# DUF4376 domain (Acinetobacter) minibinder: interface notes

Target, DUF4376 domain-containing protein from Acinetobacter: MKYSVDPKFKEYYIELVGEENADFTVDKNGLLEDRDAFLAHACWEYKENQLKDYQEQIENLKLQNDCMIDQTWFMKGTPVANLIKHAEGVYQAEVTAQNSKIKFGTDDNEHWFAHEVPFFGTVQIDCIEEHGLVEWDIHFNECWQGPFNSKQRCIQHLEECIAEKRQEAKEG

Starting design, a 66-residue minibinder: GMTFYEKQMERKQDTAESITAQMLELLEKPPSEWSELEEILYERLQRRLAKVNKSMAVVAEKIREQ

Here is the predicted structure of the unmutated complex.
Amino acid sequence: MKYSVDPKFKEYYIELVGEENADFTVDKNGLLEDRDAFLAHACWEYKENQLKDYQEQIENLKLQNDCMIDQTWFMKGTPVANLIKHAEGVYQAEVTAQNSKIKFGTDDNEHWFAHEVPFFGTVQIDCIEEHGLVEWDIHFNECWQGPFNSKQRCIQHLEECIAEKRQEAKEG
Amino acid sequence: GMTFYEKQMERKQDTAESITAQMLELLEKPPSEWSELEEILYERLQRRLAKVNKSMAVVAEKIREQ
């Protein structure tokens, strides 16, 4: 019967002692034969189990109150993990929009225009407020693409479409 | 590989499915029992779904023209 060592532990231990010093030989019971490797694995496994327990505790957290993030309401009792996933998406959209070289201009803060956008020419972003919630939309390719929760999400979508058009052009 | 418009259609279909699922979650409770917030959220979802369906029609035409 063959036993194998967890690849994550191998990566950790190689980084710790160097590849030439890492001995992963196991006995018939799957135990590491090298004393240093055995002790390191025991410590590593203990830490990994603690991390797993913390992750489970985080996943079981529930909202104590209703709240809104990026125009999305989360009701009391919703798993906090859902909010974390949503917030990560908001952060990624903000980073993409900040890194975008496409400049949108406006005279009224409701209608935004960018010109000479690769592949799509003139692009328009609109902002519409309804019932205290703000809706965003972006027009290119002869249609409105949204709705979106933010201007950053509109820009993120545009950048994705530009990247896809670049890839398509490279393949064809 | 999928074309640009075929990828766009797939994304819009996923969005429509997500919106529909959220609407169905709200419908697990009778509308007569909804809070004011739940009523507002359902109306928002209806408007969002209508917009997605309209844009899917445009993309479908683009796919036919390929």
């Amino acid at each position: 019967m063959k036993y194998s060592v967890d690849p994550k532990f191998k990566e950790y231990y190689i980084e710790l002692v160097g590849e030439e010093n890492a001995d992963f030989t196991v006995d018939k019971n799957g135990l590491l034969e090298d004393r240093d490797a055995f002790l390191a694995h025991a410590c590593w496994e203990y830490k990994e189990n603690q991390l797993k327990d913390y992750q489970e505790q985080i996943e079981n957290l529930k909202l104590q109150n209703d709240c809104m993030i990026d125009q999305t309401w989360f009701m009391k009792g919703t798993p906090v993990a859902n909010l974390i996933k949503h917030a990560e998406g908001v952060y990624q959209a903000e980073v993409t929009a900040q890194n975008s070289k496409i400049k949108f201009g406006t005279d009224d803060n409701e209608h935004w225009f960018a010109h000479e956008v690769p592949f799509f020419g003139t692009v328009q972003i609109d902002c519409i407020e309804e019932h205290g919630l703000v809706e965003w939309d972006i027009h290119f390719n002869e249609c409105w693409q949204g709705p979106f929760n933010s201007k950053q999400r509109c820009i993120q979508h545009l950048e994705e479409c530009i990247a896809e058009k670049r890839q398509e052009a490279k393949e064809g | 590989g999928m074309t640009f418009y075929e990828k766009q259609m797939e994304r819009k279909q996923d969005t429509a499915e997500s919106i529909t699922a959220q609407m169905l979650e709200l419908l697990e409770k009778p509308p007569s029992e909804w809070s004011e917030l739940e009523e507002i959220l359902y109306e928002r979802l209806q408007r969002r779904l209508a917009k997605v369906n309209k844009s899917m029609a445009v993309v479908a035409e683009k796919i036919r023209e390929q």

Structures and outcomes here all come from a prediction model; no binding has been measured in the lab.

## F4L/R11K/R48N/V52A

The first template is the starting design. On the binder's helix 1, Phe4 rests against the target's Phe120, Cys161, Glu164 and Lys165, while its backbone hydrogen-bonds to Glu168. Arg11 forms a salt bridge with the target's Glu164. On helix 2, Arg48 pairs with Glu135, hydrogen-bonds to Asn149 and touches Pro147; Val52 only grazes Gly146 and Pro147. The variant replaces these four with Leu, Lys, Asn and Ala.

It scores far below the template, which stays in place. The model no longer settles on a convincing pose, so there are no new contacts to read. Three of the four side chains become smaller and Arg48 loses its charge, which probably weakens the interface, but the mutations cannot be told apart.

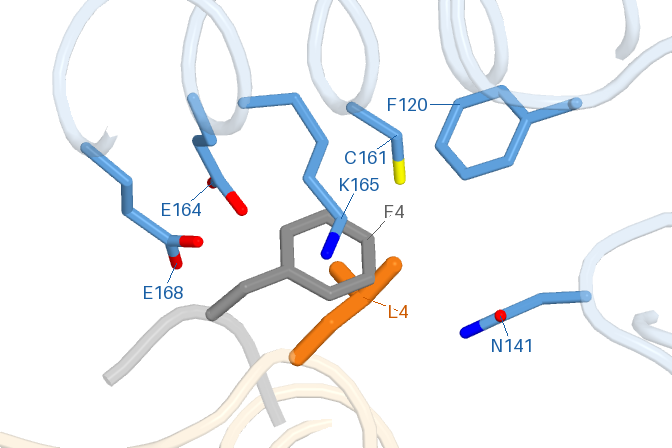
Close-up of F4L, with the old side chain gray, the new one orange and the target's residues blue, including Phe120, Cys161, Glu164 and Lys165. In every panel, a dashed line is a polar contact in that particular model; only those that persist from model to model count as bonds in the text.

## F4R

This variant changes Phe4 alone, swapping the aromatic ring that sits against the target's Phe120 and Cys161 for a long, positively charged side chain.

The result is again far below the template, which is kept. No reliable pose emerges. With a single mutation, the drop belongs to position 4. Arg is probably a poor substitute because it brings charge to a spot where an aromatic ring meets Phe120.

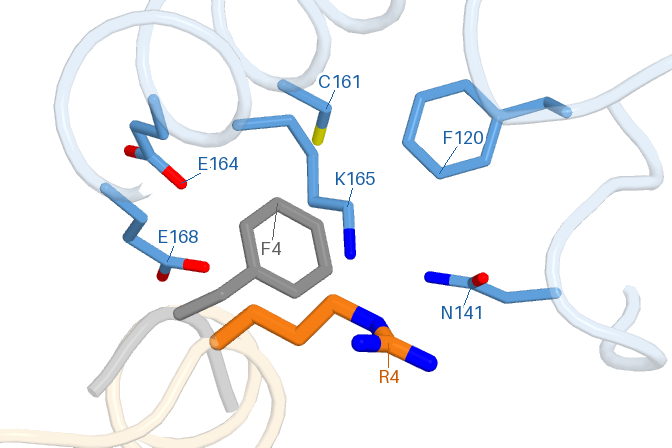
Close-up of F4R beside the target's Phe120, Cys161, Glu164, Lys165 and Glu168.

## F4K/R11Q/K12Q/I40V

Phe4 changes once more, this time to Lys, and Arg11 gives up its charge opposite the target's Glu164. Lys12, on helix 1, makes only slight contact with the target's Trp144 and Gln145. Ile40, on helix 2, is equally marginal against His131 and Leu133.

The template holds, with this variant scoring far below it and lacking a dependable pose. F4R already shows that a positive charge at position 4 is costly, and F4K likely suffers similarly. What the other three mutations add is unknown.

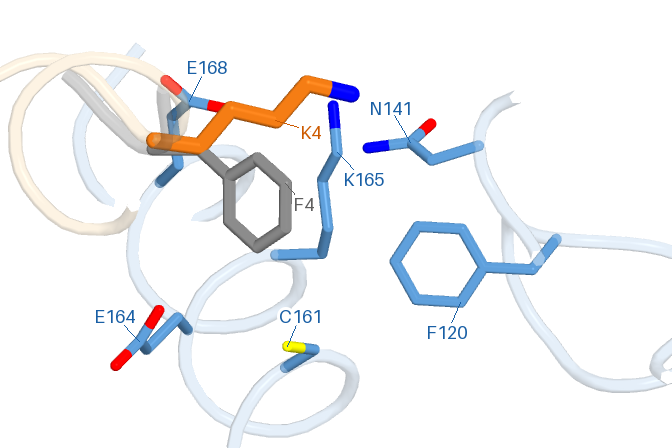
Close-up of F4K, the variant laid onto the earlier design's pose, near the target's Phe120, Cys161, Glu164 and Lys165.

## I40T

Ile40 lies on helix 2 at the edge of the target's His131 and Leu133. Here it alone becomes Thr, which is smaller and more polar.

The variant scores level with the template, so the mutation is not carried forward. Thr40 has no lasting contact with the target. Elsewhere, the binder's Gln8 gains a hydrogen bond to Glu164 and Leu37 touches Asp66, while Arg44 no longer rests against Glu135. Ile40 contributed little contact to begin with, which probably explains why its loss is tolerated.

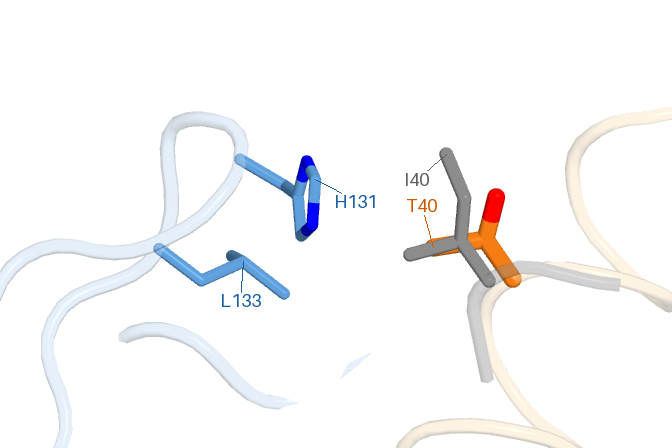
Close-up of I40T near the target's His131 and Leu133.

## M9L

Met9 is on helix 1 but has no steady contact with the target. Leu is another nonpolar side chain of similar size.

Nothing much changes: the variant scores about level, and the template stays. Leu9 does not reach the target either. The one shift is at Arg44, which loses its packing against the target's Glu135. A conservative swap away from the interface would be expected to matter little.

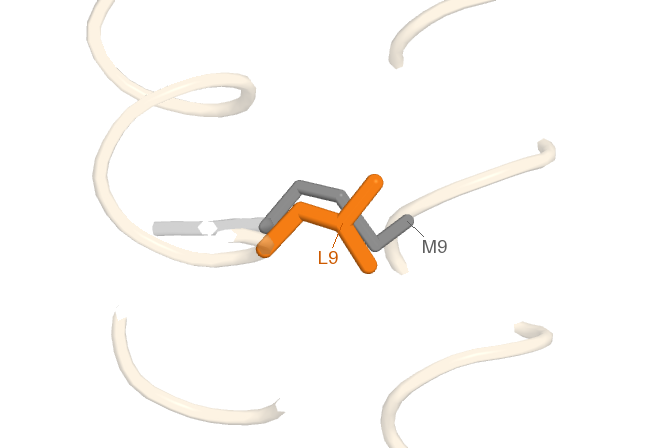
Close-up of M9L, with no target residue close enough to be drawn.

## K12F/I40T/R44M/K51R

Lys12 and Ile40 make only slight contacts in the template. Arg44, on helix 2, does more: it forms a salt bridge with the target's Glu135, hydrogen-bonds to the backbone of Gln71 and lies against Leu133. Lys51 touches Pro147.

This variant scores above the template and replaces it, so all four mutations carry forward. Phe12 now rests against the target's Cys143 and Gln145, Thr40 against His131 and Leu133, and Met44 against Leu133 alone. Arg51 pairs with Asp137 and lies on Trp144. Ser55 also gains a hydrogen bond to the backbone of Trp144, and Gln8 one to Asn141. The larger nonpolar surface of Phe12 may help. Since I40T alone was level, the gain seems to need at least one of the other three mutations, but they are not separated.

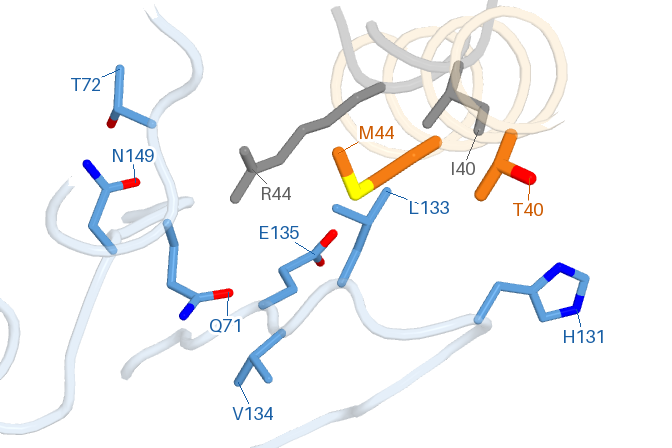
Close-up of R44M and I40T among the target's Gln71, His131, Leu133 and Glu135.

## R48Q

In the new template, Arg48 still forms a salt bridge with the target's Glu135 and rests against Pro147. The mutation to Gln removes the positive charge but keeps a polar side chain.

The variant scores above the template and becomes the next one. Gln48 hydrogen-bonds to Glu135 and still touches Pro147, while Thr40 gains contact with Glu130. Contacts alone do not fully explain why losing a salt bridge helps. One possibility is that a neutral polar side chain better suits a spot shared by an acid and a proline.

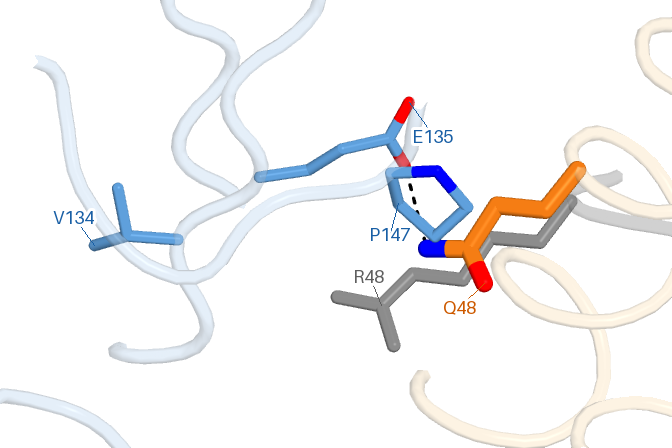
Close-up of R48Q near the target's Val134, Glu135 and Pro147.

## K7D/R11A/Q48R/V52A

Lys7 lies against the target's Glu164, and Arg11 pairs with that same acid while touching His157. Gln48 holds its hydrogen bond to Glu135. Val52 brushes Gly146. This variant puts an acid at 7, shortens 11 and 52 to Ala, and returns 48 to Arg.

It falls far below the template, which remains. Arg48 recovers its salt bridge with Glu135, but Ala11 and Ala52 touch nothing steadily, and Asp7 sits near Glu164 with the same charge. Thr40 also loses its contact with Glu130 and its hydrogen bond to His131. Repulsion at Glu164 is a likely contributor, though the four mutations are not separated.

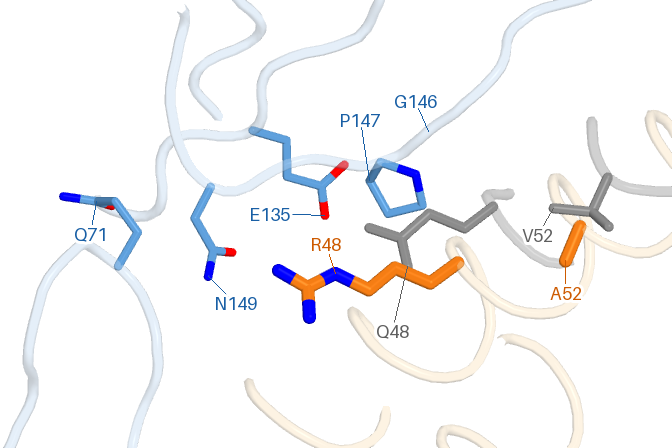
Close-up of Q48R and V52A near the target's Gln71, Glu135, Gly146, Pro147 and Asn149.

## T3H/R11G/L37N/Q48V

Thr3, in the loop before helix 1, skims the target's Glu168. Leu37, on helix 2, rests against Leu133. Arg11 and Gln48 hold their places opposite Glu164 and Glu135. All four change, with Arg11 reduced to Gly.

Again the score is far below, and the template stands. Gly11 has no contact, Asn37 merely grazes Trp73, and Val48 still touches Glu135 and Pro147 but without a hydrogen bond. Tyr5 loses its hydrogen bond to Asn141. New contacts from Arg51 to Glu135 and from Lys62 to Glu142 do not make up the difference. Lost polar pairing is a plausible reason, shared among several positions.

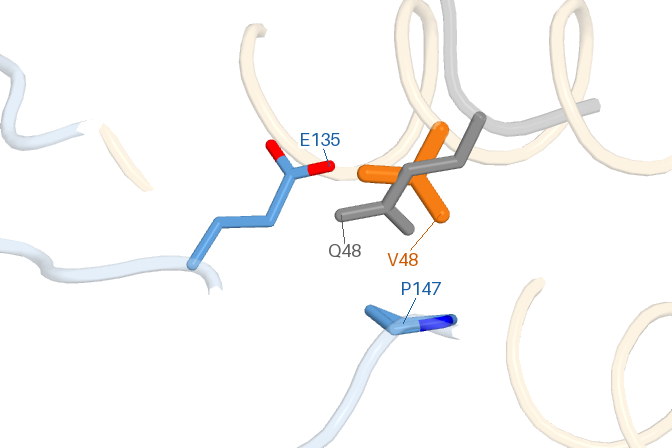
Close-up of Q48V near the target's Glu135 and Pro147.

## K54S

Lys54 is on helix 2 and has no steady contact with the target. Ser is shorter and uncharged.

The variant is level with the template, which is kept. Ser54 does not touch the target either, so the small effect fits a position outside the predicted interface.

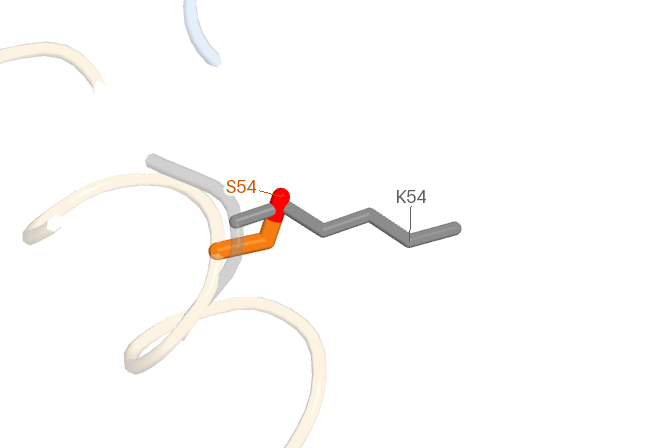
Close-up of K54S, with no target residue close enough to be drawn.

## Q8D/E36R/V52L/V59E

Gln8, on helix 1, hydrogen-bonds to the target's Asn141 and Gln145. The other three, all on helix 2, make marginal contacts: Glu36 with His131, Val52 with Gly146 and Val59 with Cys143.

This variant scores far below the template, which carries on unchanged. The model offers no trustworthy pose. V59E places a charge where a nonpolar side chain lay near Cys143, which may hurt, but Q8D and the others could matter as much.

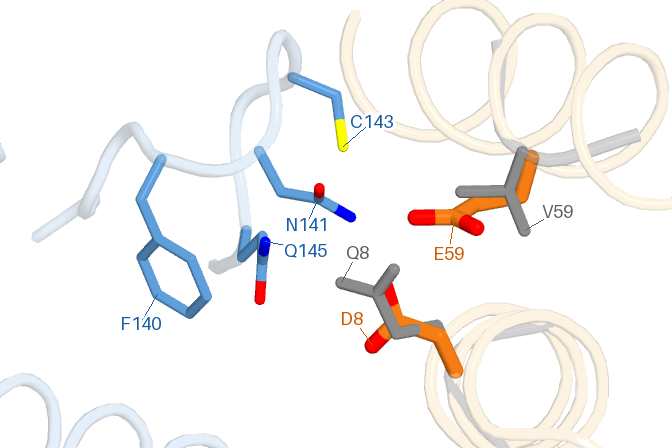
Close-up of Q8D and V59E, the variant laid onto the earlier design's pose, near the target's Phe140, Asn141, Cys143 and Gln145.

## K7R/L37E/V58Y/K62M

Lys7 rests against the target's Glu164 and Leu37 against Leu133. Near the end of helix 2, Val58 touches Glu142 and Cys143, and Lys62 forms a salt bridge with Glu142.

The score comes out level, so the template is not replaced. Arg7 and Tyr58 keep the old contacts, Glu37 only skims Leu133, and Met62 loses touch with the target. K7R preserves the positive charge beside Glu164, which may help explain the tolerance. Gains and losses could also be cancelling out.

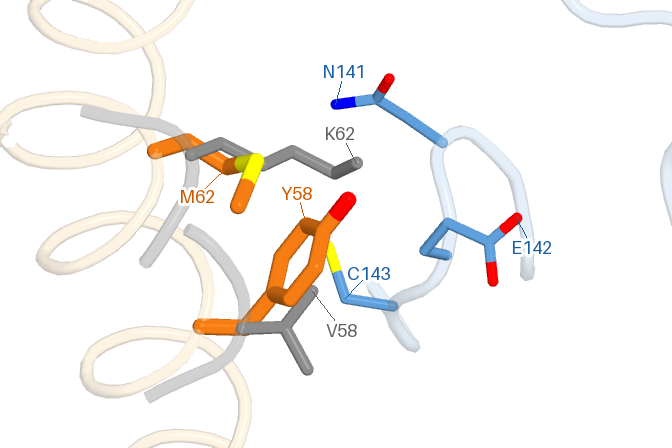
Close-up of V58Y and K62M near the target's Asn141, Glu142 and Cys143.

## R11Q/F12W/Q48F/K62G

Arg11 loses its charge opposite the target's Glu164. Phe12, resting against Cys143 and Gln145, becomes the larger Trp. Gln48 gives up its hydrogen bond to Glu135 for an aromatic ring, and Lys62 its salt bridge with Glu142.

The variant lands far below the template, which stays. No firm pose is predicted. Losing polar partners for two or three target acids is a reasonable suspect, but the larger ring at 12 is not excluded.

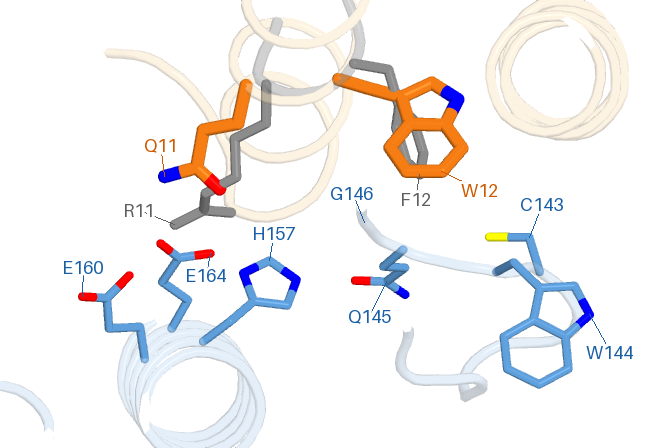
Close-up of F12W and R11Q near the target's Cys143, Gln145, His157 and Glu164.

## Q8M/M44R/Q48R/R51K

Gln8 hydrogen-bonds to the target's Asn141 and Gln145, Met44 rests against Leu133, and Arg51 pairs with Asp137 beside Trp144. Here 44 and 48 return to Arg, while 8 becomes Met and 51 Lys.

The outcome is far below the template, which is retained. Arg44 and Arg48 both form salt bridges with Glu135, Arg48 also pairs with Asp137, and Lys51 keeps Arg51's contacts. Met8 touches only Gln145. Tyr5, Arg11 and Leu37 lose contacts with Asn141, His157 and Leu133 respectively. Extra salt bridges apparently do not compensate for these losses.

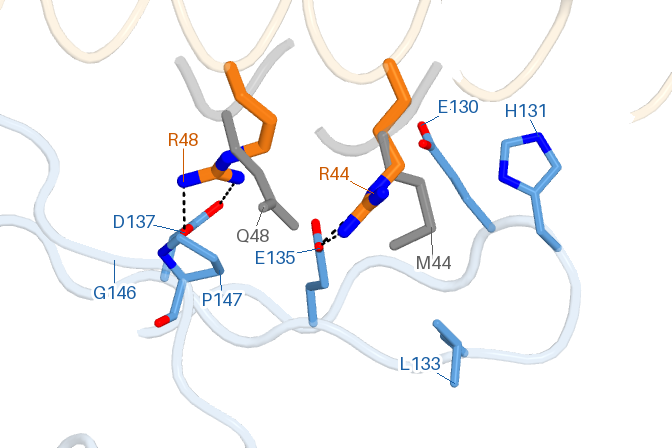
Close-up of M44R and Q48R near the target's Leu133, Glu135, Asp137 and Pro147.

## F4N/R11Q/F12I/T15L

Both aromatic contacts on helix 1 go at once: Phe4, beside the target's Phe120 and Cys161, and Phe12, beside Cys143 and Gln145. Arg11 loses its charge, and Thr15, which skims Gly146 and Pro147, becomes Leu.

It scores far below the template, which does not change, and no pose can be relied on. Asn is small and polar, so it probably cannot replace Phe4's ring. The other mutations may add to the loss.

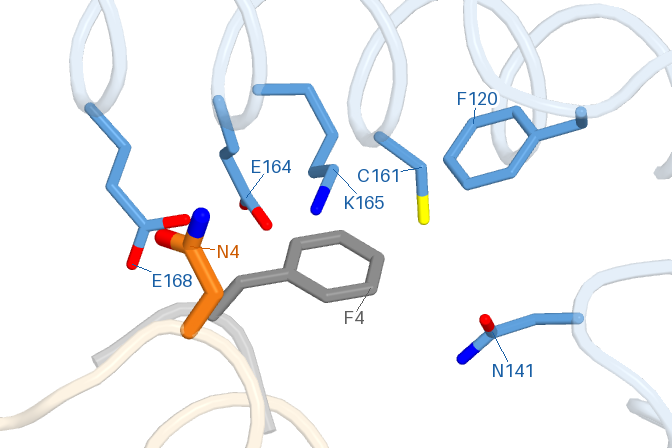
Close-up of F4N, the variant laid onto the earlier design's pose, near the target's Phe120, Cys161, Glu164 and Lys165.

## R47D

Arg47, on helix 2, forms a salt bridge with the target's Glu130. Asp reverses its charge.

The variant scores level with the template, so Arg47 stays. Asp47 has no steady contact with the target. The predicted salt bridge therefore seems to contribute little, even though the charges look well matched.

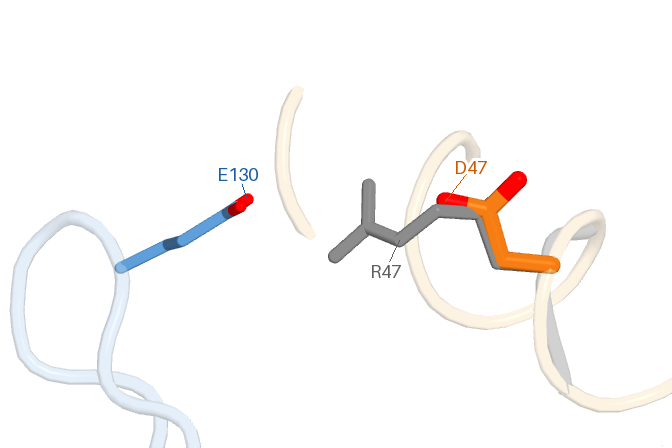
Close-up of R47D near the target's Glu130.

## Final design

The overall best is the template carrying K12F/I40T/R44M/K51R and R48Q. It scores far above the starting design: GMTFYEKQMERFQDTAESITAQMLELLEKPPSEWSELEETLYEMLQRQLARVNKSMAVVAEKIREQ

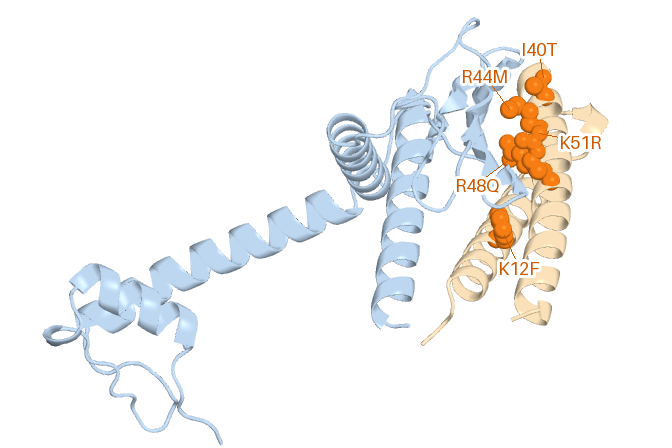
The whole final complex, target pale blue and binder pale orange, with the side chains that differ from the start as orange spheres.

## What this target wants from a binder

The predictions favor an aromatic anchor at position 4, against the target's Phe120 and Cys161. F4R fails alone, and Leu, Lys and Asn appear only in failing combinations. Position 11 favors Arg, facing Glu164 and His157; Lys, Gln, Ala and Gly all accompany large drops, though never alone. An acid near Glu164 is best avoided, with the same caveat.

Position 48 favors a neutral polar side chain: Gln beats Arg in a direct swap, while Val and Phe occur only in failing groups. Phe12, Met44 and Arg51 arrive together with a gain, so their separate worth is open. Gln8 is best kept, since Asp and Met both appear in poor combinations.

Positions 9, 47 and 54 tolerate the single changes tried. Thr or Ile at 40 scored alike in the starting design. The broader lesson is that adding salt bridges is no reliable route to a better prediction here; nonpolar contacts and well-placed neutral polar groups matter too.